Notes on an antibody Fv against a DUF465 domain-containing protein

The target is a bacterial DUF465 domain-containing protein: MLHEYRDVIAKLKVEDKYFEKMFEKHNALDEEIAQLEKNMADQFEIEKMKKEKLKLKDQVYSHIMTYKKENNL
The starting antibody, with VH and VL each numbered sequentially from its first residue: VH: EVKLEESGGGLVQPGGSMKLSCATSGFDFKDYLMDWVRQSPEKGLEWVAEIAPATLNRATYYAESVKGRFTISRDDSKRRVYLQMNTLRAEDTGIYYCTGQDFLDYRFDYWGQGTLVTVSA VL: DVVMTQTPLSLPVSLGNQASISCRSSQSLVDSDGGTYLHWYLQKPGQSPKLLIYKVSKRASGVPDRFSGSGSGTDFTLKISRVEAEDLGVYFCSQDSHEPVTFGSGTKLEIK

The predicted pose of the binder on its target:
Amino acid sequence: MLHEYRDVIAKLKVEDKYFEKMFEKHNALDEEIAQLEKNMADQFEIEKMKKEKLKLKDQVYSHIMTYKKENNL
Amino acid sequence: EVKLEESGGGLVQPGGSMKLSCATSGFDFKDYLMDWVRQSPEKGLEWVAEIAPATLNRATYYAESVKGRFTISRDDSKRRVYLQMNTLRAEDTGIYYCTGQDFLDYRFDYWGQGTLVTVSA
Amino acid sequence: DVVMTQTPLSLPVSLGNQASISCRSSQSLVDSDGGTYLHWYLQKPGQSPKLLIYKVSKRASGVPDRFSGSGSGTDFTLKISRVEAEDLGVYFCSQDSHEPVTFGSGTKLEIK
Repeated sequence: MLHEYRDVIAKLKVEDKYFEKMFEKHNALDEEIAQLEKNMADQFEIEKMKKEKLKLKDQVYSHIMTYKKENNL
Repeated sequence: EVKLEESGGGLVQPGGSMKLSCATSGFDFKDYLMDWVRQSPEKGLEWVAEIAPATLNRATYYAESVKGRFTISRDDSKRRVYLQMNTLRAEDTGIYYCTGQDFLDYRFDYWGQGTLVTVSA
Repeated sequence: DVVMTQTPLSLPVSLGNQASISCRSSQSLVDSDGGTYLHWYLQKPGQSPKLLIYKVSKRASGVPDRFSGSGSGTDFTLKISRVEAEDLGVYFCSQDSHEPVTFGSGTKLEIK
């Protein structure tokens, strides 16, 4: 159920400033990658940014799952 | 290169059964939510079912119109998604797309080419 | 379920002209995380849908900047500043802010 994770994200963004920064950084990279691919930018730089986005995604995902476990969600 | 390829569609009588398969490659399948979306001239695009990745306990979700009749499943080692369709009805007729979405990106990133399911007497 | 109403259903346009497609939802699409999960897809003849615009205004990978999305709440617009032949097809809006995901009925963009 996709929306239950949005509720957890909403709570974490208010309660955990570090989580908010990670989440926003992930979204900023997502936008920048899309812009670079539109402009036919260097493929090596695009792949580097995609790897960084994946690392942030893993960190955000782990934080969400820890929150759910600790709160019996 | 991302690829999603649906198979298993065809002609079936009302009340019959059919199993769709979706072979995938070129993306982080094990971390994606995988969905089935169908398209018909009468109803347009309709979401059908979703299965979460293993890290979300492979939770499954179904549209009310198919609940109890359809079962979505996944095999992460083979990078495949399945849709078992039982007790088929005429209104289930349509093109069935396998789709993938990254949970944090909140959109359907990838679509297959679709497989046609025709439920007709 | 959230109803997504698209207008027009058919949009004949001359190449090089601007096209504008409207999508209206029966409920606000602002979700609990502050996001607005309104997306646009293009289905070219004989193809499956492909993501064009996500979260109102963000262009998907490889989408040219002649495509722009705008709107808020319940009213959304897709604009194509200079229509090219490759832009022809059916445009769908969708919402992923409320369960279940629902789609508009489509707007067919065709040559006048």
Every structure and binding effect described here is a computed prediction; none has been measured.

VH Asp105→Gln + VL Tyr37→Leu in the binder is expected to leave affinity for the target about where it was, so the starting design stays the incumbent. VH Asp105, in CDR-H3, forms a salt bridge with target Lys53 but also sits near the like-charged target Asp30. Gln105 gives up both and hydrogen-bonds to target Asn27. In CDR-L1, VL Tyr37 packs on target Arg6, while Leu37 only grazes it. Losing the salt bridge may be offset by relief from the nearby negative charge.

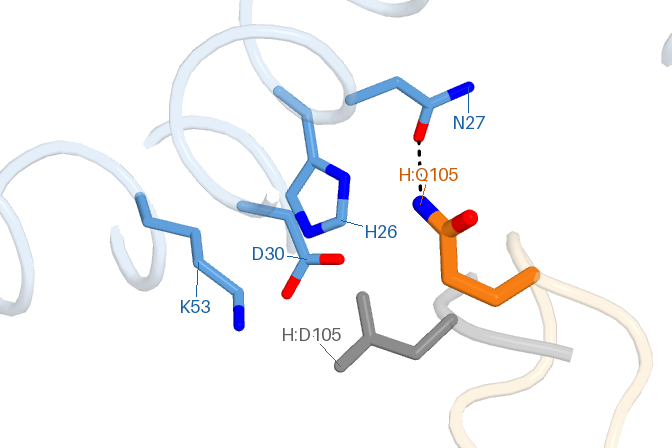
VH Asp105→Gln near target His26, Asn27, Asp30 and Lys53, with the old side chain in gray, the new one in orange and the target's residues in blue. These views use one predicted model apiece and draw its polar contacts as dashes; the text goes by what most predictions agree on, which may be fewer bonds.

After VH Gln101→Gly + VH Leu104→Phe, the binder is predicted to hold on to the target more tightly than the incumbent does, and both changes are carried forward. Both positions are in CDR-H3. Residue 101 makes only slight contact either way, with target Leu2 before and target Met1 after. Leu104 packs on target His26, Lys57 and Val60; Phe104 keeps all three and adds target Phe23. The larger aromatic side chain probably covers more of this patch, though the two changes were not separated.

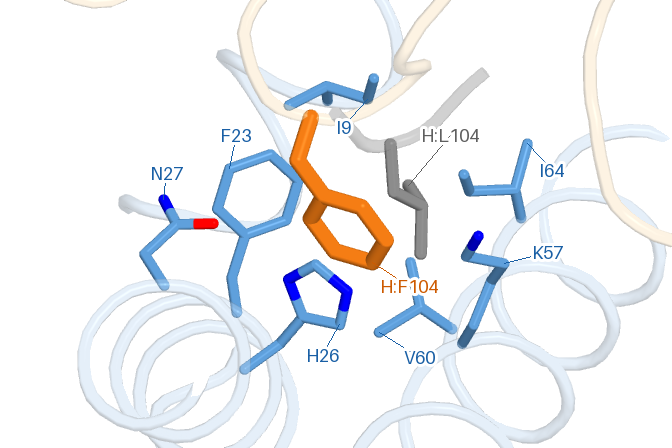
VH Leu104→Phe with target Phe23, His26, Lys57 and Val60 among the residues drawn.

VH Tyr106→Thr + VL Asp31→Lys probably impairs binding, and the incumbent stays. VH Tyr106, in CDR-H3, packs on target Met1 and Arg6; Thr106 has only a light touch on Arg6. In CDR-L1, VL Asp31 forms a salt bridge with target Arg6, whereas Lys31 pairs with target Asp7 instead. One likely cost is that a positive charge replaces a negative one close to the positively charged Arg6. The mutant cannot show how much each change contributes.

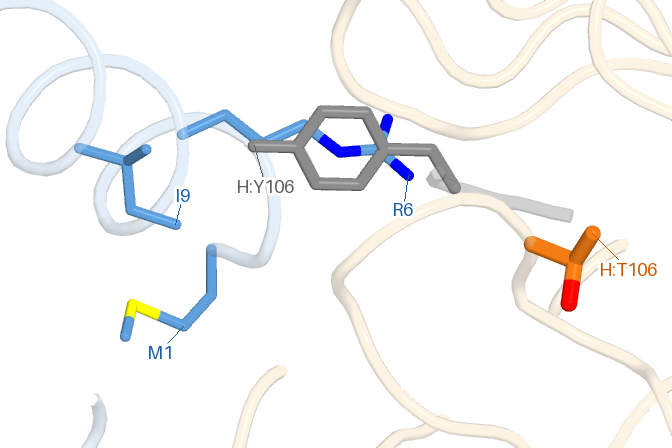
VH Tyr106→Thr with target Met1, Arg6 and Ile9.

The binder with VH Thr55→Ala + VH Tyr106→Gly should bind the target more avidly than the incumbent, and it takes over that role. Thr55, in CDR-H2, packs on target Tyr61, and Ala55 still does. Gly106 has no side chain to offer and loses the contacts Tyr106 made with target Met1 and Arg6. Elsewhere, VH Asn57 now packs on target Met65, and VH Tyr61 packs on target Met1 and hydrogen-bonds to its backbone. These gains may outweigh the loss at 106, which suggests that the tyrosine's contacts are not essential.

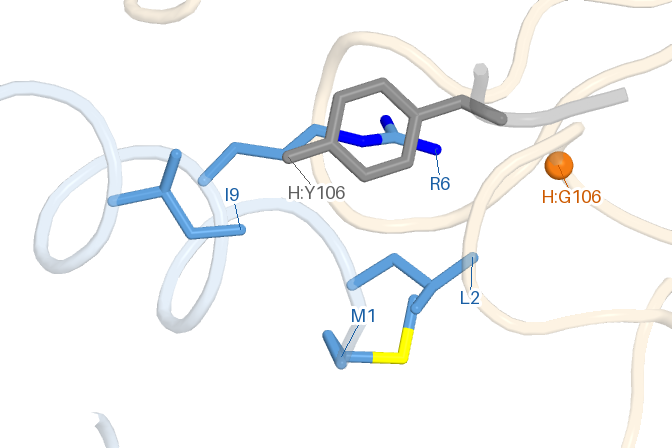
VH Tyr106→Gly with target Met1, Leu2, Arg6 and Ile9.

Were the binder to take on VH Phe104→Trp + VL Pro100→Asp, the predicted result would be a loss of binding; the incumbent stays. In CDR-H3, Trp104 packs on the same target residues as Phe104: Phe23, His26, Lys57 and Val60. In CDR-L3, VL Pro100 lightly touches target Met1, and Asp100 has no steady contact. VL Glu99 also stops packing on Met1, and VH Asp31 loses a backbone hydrogen bond to target Tyr61. The contacts at 104 do not explain the drop, and the pair leaves open which change matters more.

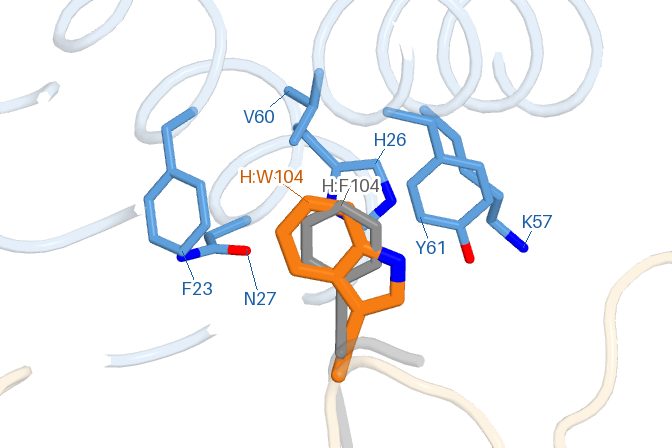
VH Phe104→Trp with target Phe23, His26, Lys57 and Val60 among the residues drawn.

VH Pro53→Ile + VL Asp33→Ile + VL Val101→Ile in the binder is expected to raise affinity for the target, and the triple mutant becomes the incumbent. In CDR-H2, Pro53 only brushes target Tyr61, while Ile53 packs on it. In CDR-L1, VL Asp33 packs on target Arg6; Ile33 keeps that contact and adds target Ile9 and Ala10. VL residue 101, in CDR-L3, stays at the margin, close to target Met1. The likely benefit is extra nonpolar surface against nonpolar and aromatic target side chains, but the three changes share the credit.

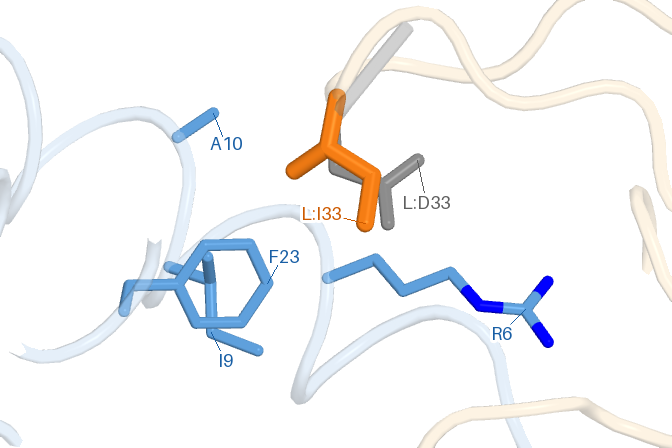
VL Asp33→Ile with target Arg6, Ile9, Ala10 and Phe23.

After VL Ser97→Gln + VL Glu99→Thr, the binder is predicted to hold on to the target far more loosely than the incumbent does, so neither change is kept. Both are in CDR-L3. Ser97 lightly touches target His3 and Arg6; Gln97 hydrogen-bonds to Arg6. Glu99 both packs on and hydrogen-bonds to His3, and Thr99 retains only the hydrogen bond. Around Arg6, VL Asp31 loses its salt bridge, VL Ser32 a hydrogen bond to the backbone and VL Ile33 its packing. The new bond from Gln97 probably does not make up for these losses.

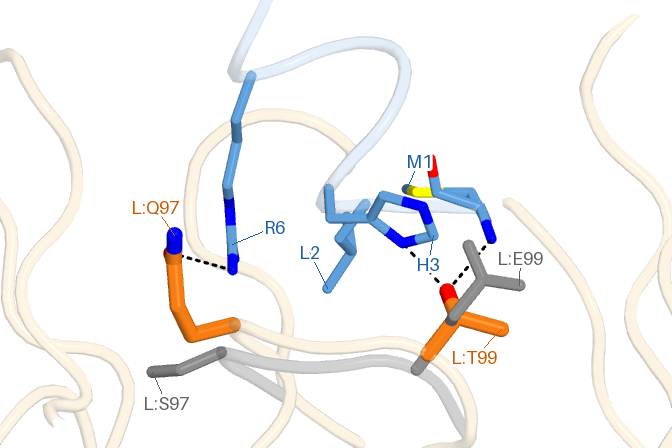
VL Ser97→Gln and VL Glu99→Thr with target Met1, Leu2, His3 and Arg6.

VH Asp31→Asn + VH Phe103→Val probably impairs binding, and by a large margin; the incumbent stays. In CDR-H1, Asp31 merely brushes target Leu54, while Asn31 packs on target Lys57 and hydrogen-bonds to target Asp58. In CDR-H3, Phe103 packs on target Tyr5, Ile9, Tyr61 and Ile64. Val103 loses Ile64, gains target Leu2, and makes backbone hydrogen bonds to target Arg6 and Tyr61. The contact list alone would not foretell so large a drop. Replacing a phenylalanine with a smaller, non-aromatic side chain is a plausible part of the cost.

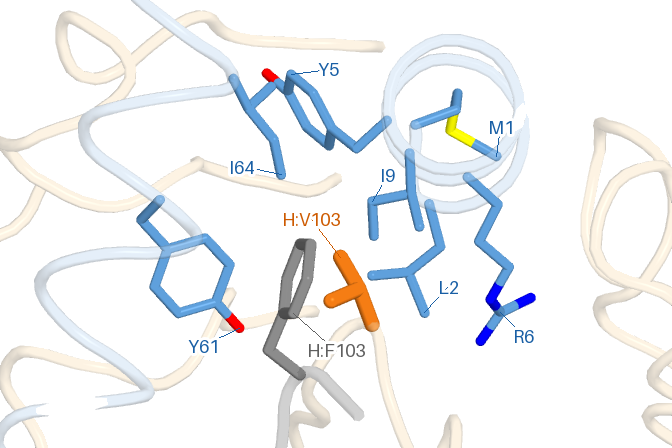
VH Phe103→Val with target Leu2, Tyr5, Ile9, Tyr61 and Ile64 among the residues drawn.

The binder with VH Arg107→Ala + VL Gly35→Glu should bind the target more avidly than the incumbent, and it replaces it. Position 107 is in CDR-H3 and position 35 in CDR-L1, and neither residue has a steady target contact before or after its change. The one gain is at VH Asp31, which now forms a salt bridge with target Lys57. Any benefit must therefore be indirect, and the contacts do not show how it arises.

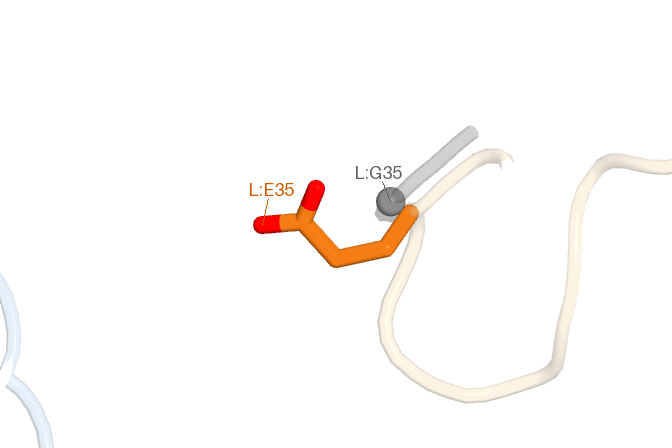
VL Gly35→Glu, with no target residue close enough to be drawn.

Were the binder to take on VH Leu56→Phe + VL Ser32→Phe, the predicted result would be a large loss of binding, and the incumbent stays. In CDR-H2, Leu56 packs on target Tyr5, Tyr61 and Met65; Phe56 keeps these and adds target Leu2 and Ile64. In CDR-L1, VL Ser32 hydrogen-bonds to target Asp7 and to the backbone of target Arg6, while Phe32 just grazes target Ala10. The phenylalanine side chain cannot replace those hydrogen bonds, which probably accounts for some of the loss. The larger residue at 56 may contribute too.

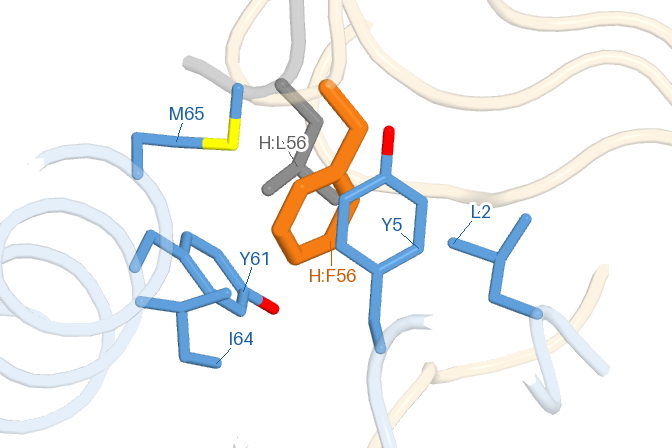
VH Leu56→Phe with target Leu2, Tyr5, Tyr61, Ile64 and Met65.

VH Leu56→Thr + VH Asp102→Tyr + VL Tyr37→Leu in the binder is expected to lower affinity for the target greatly, leaving the incumbent in place. The model finds no placement it can trust for this mutant, so there are no new contacts to read. In the incumbent, Leu56 packs on target Tyr5, Tyr61 and Met65; VH Asp102, in CDR-H3, forms a salt bridge with target Lys57; and VL Tyr37 packs on target Arg6. Threonine is smaller and more polar than leucine, and tyrosine lacks aspartate's negative charge, so both VH changes could plausibly hurt.

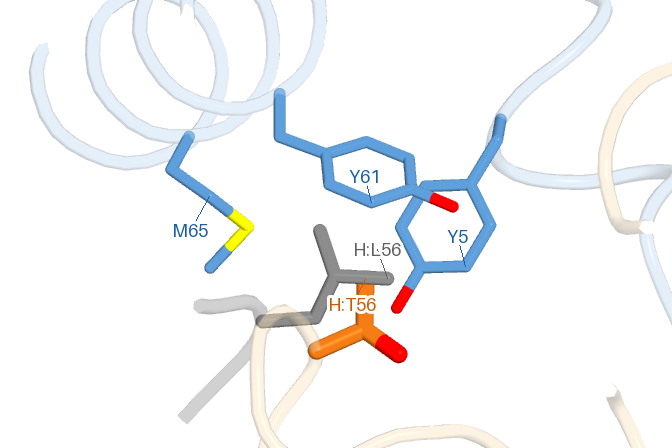
VH Leu56→Thr with target Tyr5, Tyr61 and Met65.

After VH Phe103→Ile + VL Ser32→Lys, the binder is predicted to hold on to the target far more loosely than the incumbent does, and the changes are dropped. Phe103 packs on target Leu2, Tyr5, Ile9, Tyr61 and Ile64, but Ile103 reaches only Leu2 and Tyr61. VL Ser32 gives up its hydrogen bonds to target Asp7 and the backbone of target Arg6. Lys32 forms a salt bridge with Asp7 and packs on both residues. The shrunken nonpolar contact at 103 is a likely cause, although a positive charge beside Arg6 may add to it.

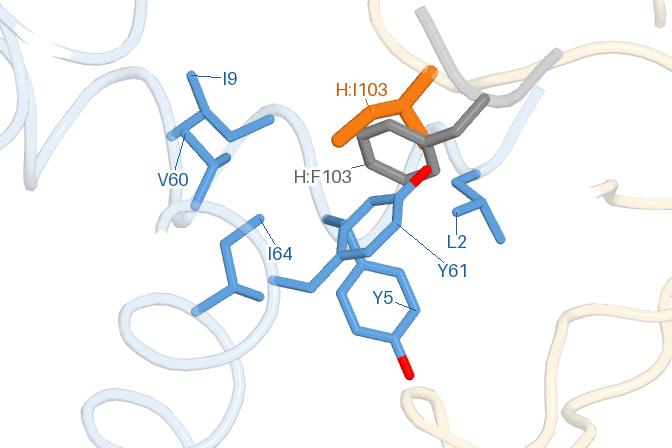
VH Phe103→Ile with target Leu2, Tyr5, Ile9, Tyr61 and Ile64 among the residues drawn.

VH Phe103→Met + VH Phe104→Ile probably impairs binding severely, so the incumbent stays. Met103 still packs on target Leu2, Tyr5, Tyr61 and Ile64, trading target Ile9 for target Met1. Ile104 still packs on target Phe23, His26, Lys57 and Val60 but loses Tyr61. Most contacts survive, so their number does not explain the size of the drop. What both positions lose is an aromatic ring, which may matter on a surface that includes target Tyr5, Phe23 and Tyr61.

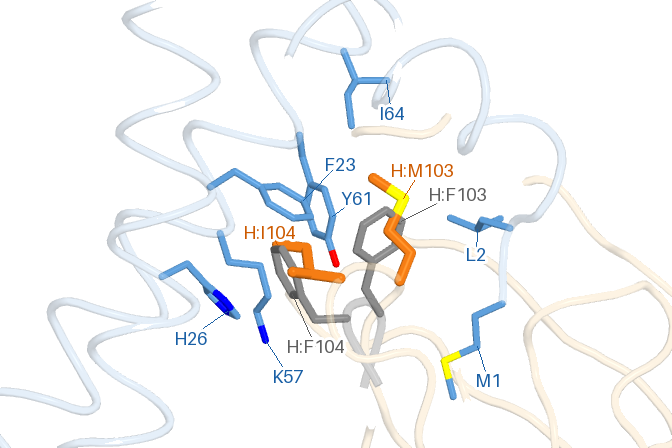
VH Phe103→Met and VH Phe104→Ile with target Met1, Leu2, Phe23, His26, Lys57, Tyr61 and Ile64.

The binder with VH Leu33→Val + VH Ala52→Gly should bind the target more avidly than the incumbent, and it becomes the new one. In CDR-H1, Leu33 packs on target Leu2, while Val33 packs on Leu2 and target Met1. In CDR-H2, Ala52 has no steady contact and Gly52 barely meets Leu2. Nearby, VH Glu50 now packs on Met1 and Leu2 and hydrogen-bonds to the backbone of Leu2. The salt bridge from VH Asp31 to target Lys57 disappears. Two smaller side chains may let the start of the target chain sit closer, but this is only an inference.

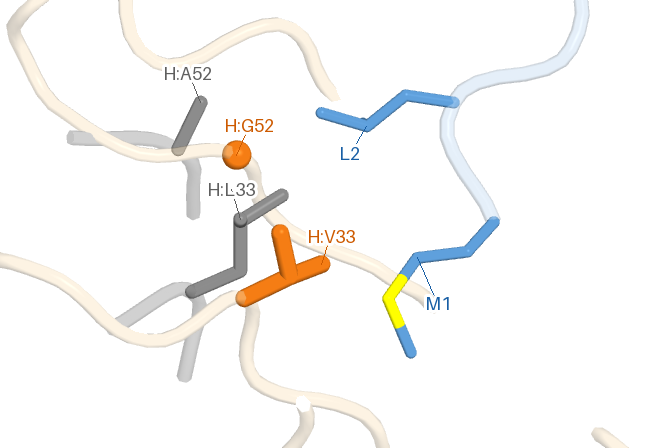
VH Leu33→Val and VH Ala52→Gly with target Met1 and Leu2.

Were the binder to take on VH Ala55→Trp + VL Ile33→Phe, the predicted result would be a loss of binding, and the incumbent stays. Ala55 packs on target Tyr61; Trp55 adds target Asp58 and Ser62. VL Ile33 packs on target Ile9 and Ala10 and makes a backbone hydrogen bond to target Lys13. Phe33 packs on all three and on target Phe23, but that hydrogen bond goes. VH Leu56 also loses its packing on target Ile64. The added bulk probably fits less well than the wider contact suggests.

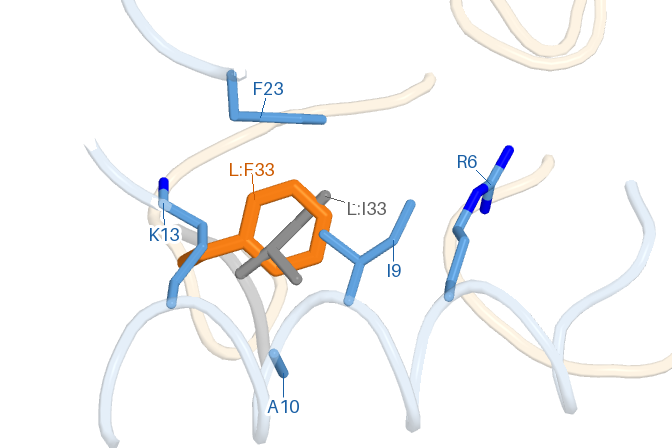
VL Ile33→Phe with target Arg6, Ile9, Ala10, Lys13 and Phe23.

The best design overall is the mutant that brought in VH Leu33→Val + VH Ala52→Gly on top of the earlier accepted changes, and it is predicted to bind far better than the starting antibody: VH: EVKLEESGGGLVQPGGSMKLSCATSGFDFKDYVMDWVRQSPEKGLEWVAEIGIAALNRATYYAESVKGRFTISRDDSKRRVYLQMNTLRAEDTGIYYCTGGDFFDGAFDYWGQGTLVTVSA VL: DVVMTQTPLSLPVSLGNQASISCRSSQSLVDSIGETYLHWYLQKPGQSPKLLIYKVSKRASGVPDRFSGSGSGTDFTLKISRVEAEDLGVYFCSQDSHEPITFGSGTKLEIK

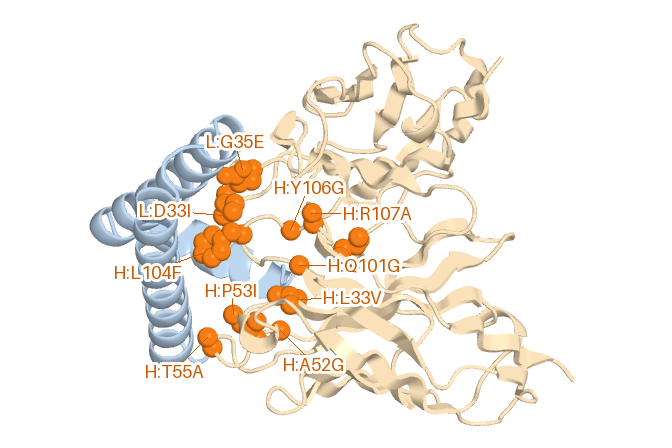
The whole final complex, with the target in pale blue, the binder in pale orange and the side chains that differ from the start as orange spheres.

The predictions favor a binder that meets this target with a nonpolar, partly aromatic VH surface, framed by a few well-placed polar and charged residues. VH 103 and 104 are the center. Phenylalanine looks best at both: valine, isoleucine and methionine at 103 all appear in much weaker predicted mutants, as does isoleucine at 104, and tryptophan at 104 appears in a weaker one. Every one of those mutants carried a second change, so the cost of each substitution is uncertain.

In CDR-H2, VH 56 favors leucine, since both phenylalanine and threonine come with large predicted losses, again in combination. Position 55 seems to want something small, and isoleucine at 53 adds packing on target Tyr61 that may help. VH 106 can apparently do without its tyrosine.

On the VL side, position 33 seems to favor isoleucine over aspartate or phenylalanine. Serine at 32 looks worth keeping for its hydrogen bond to target Asp7, and Ser97 and Glu99 are best left together. Charges should be matched: VH Asp102 with target Lys57, VL Asp96 with target Arg6 and VL Lys58 with target Glu31. The things to avoid are extra positive charge near Arg6, extra bulk where the fit is already close, and the assumption that a longer list of contacts means a better predicted result.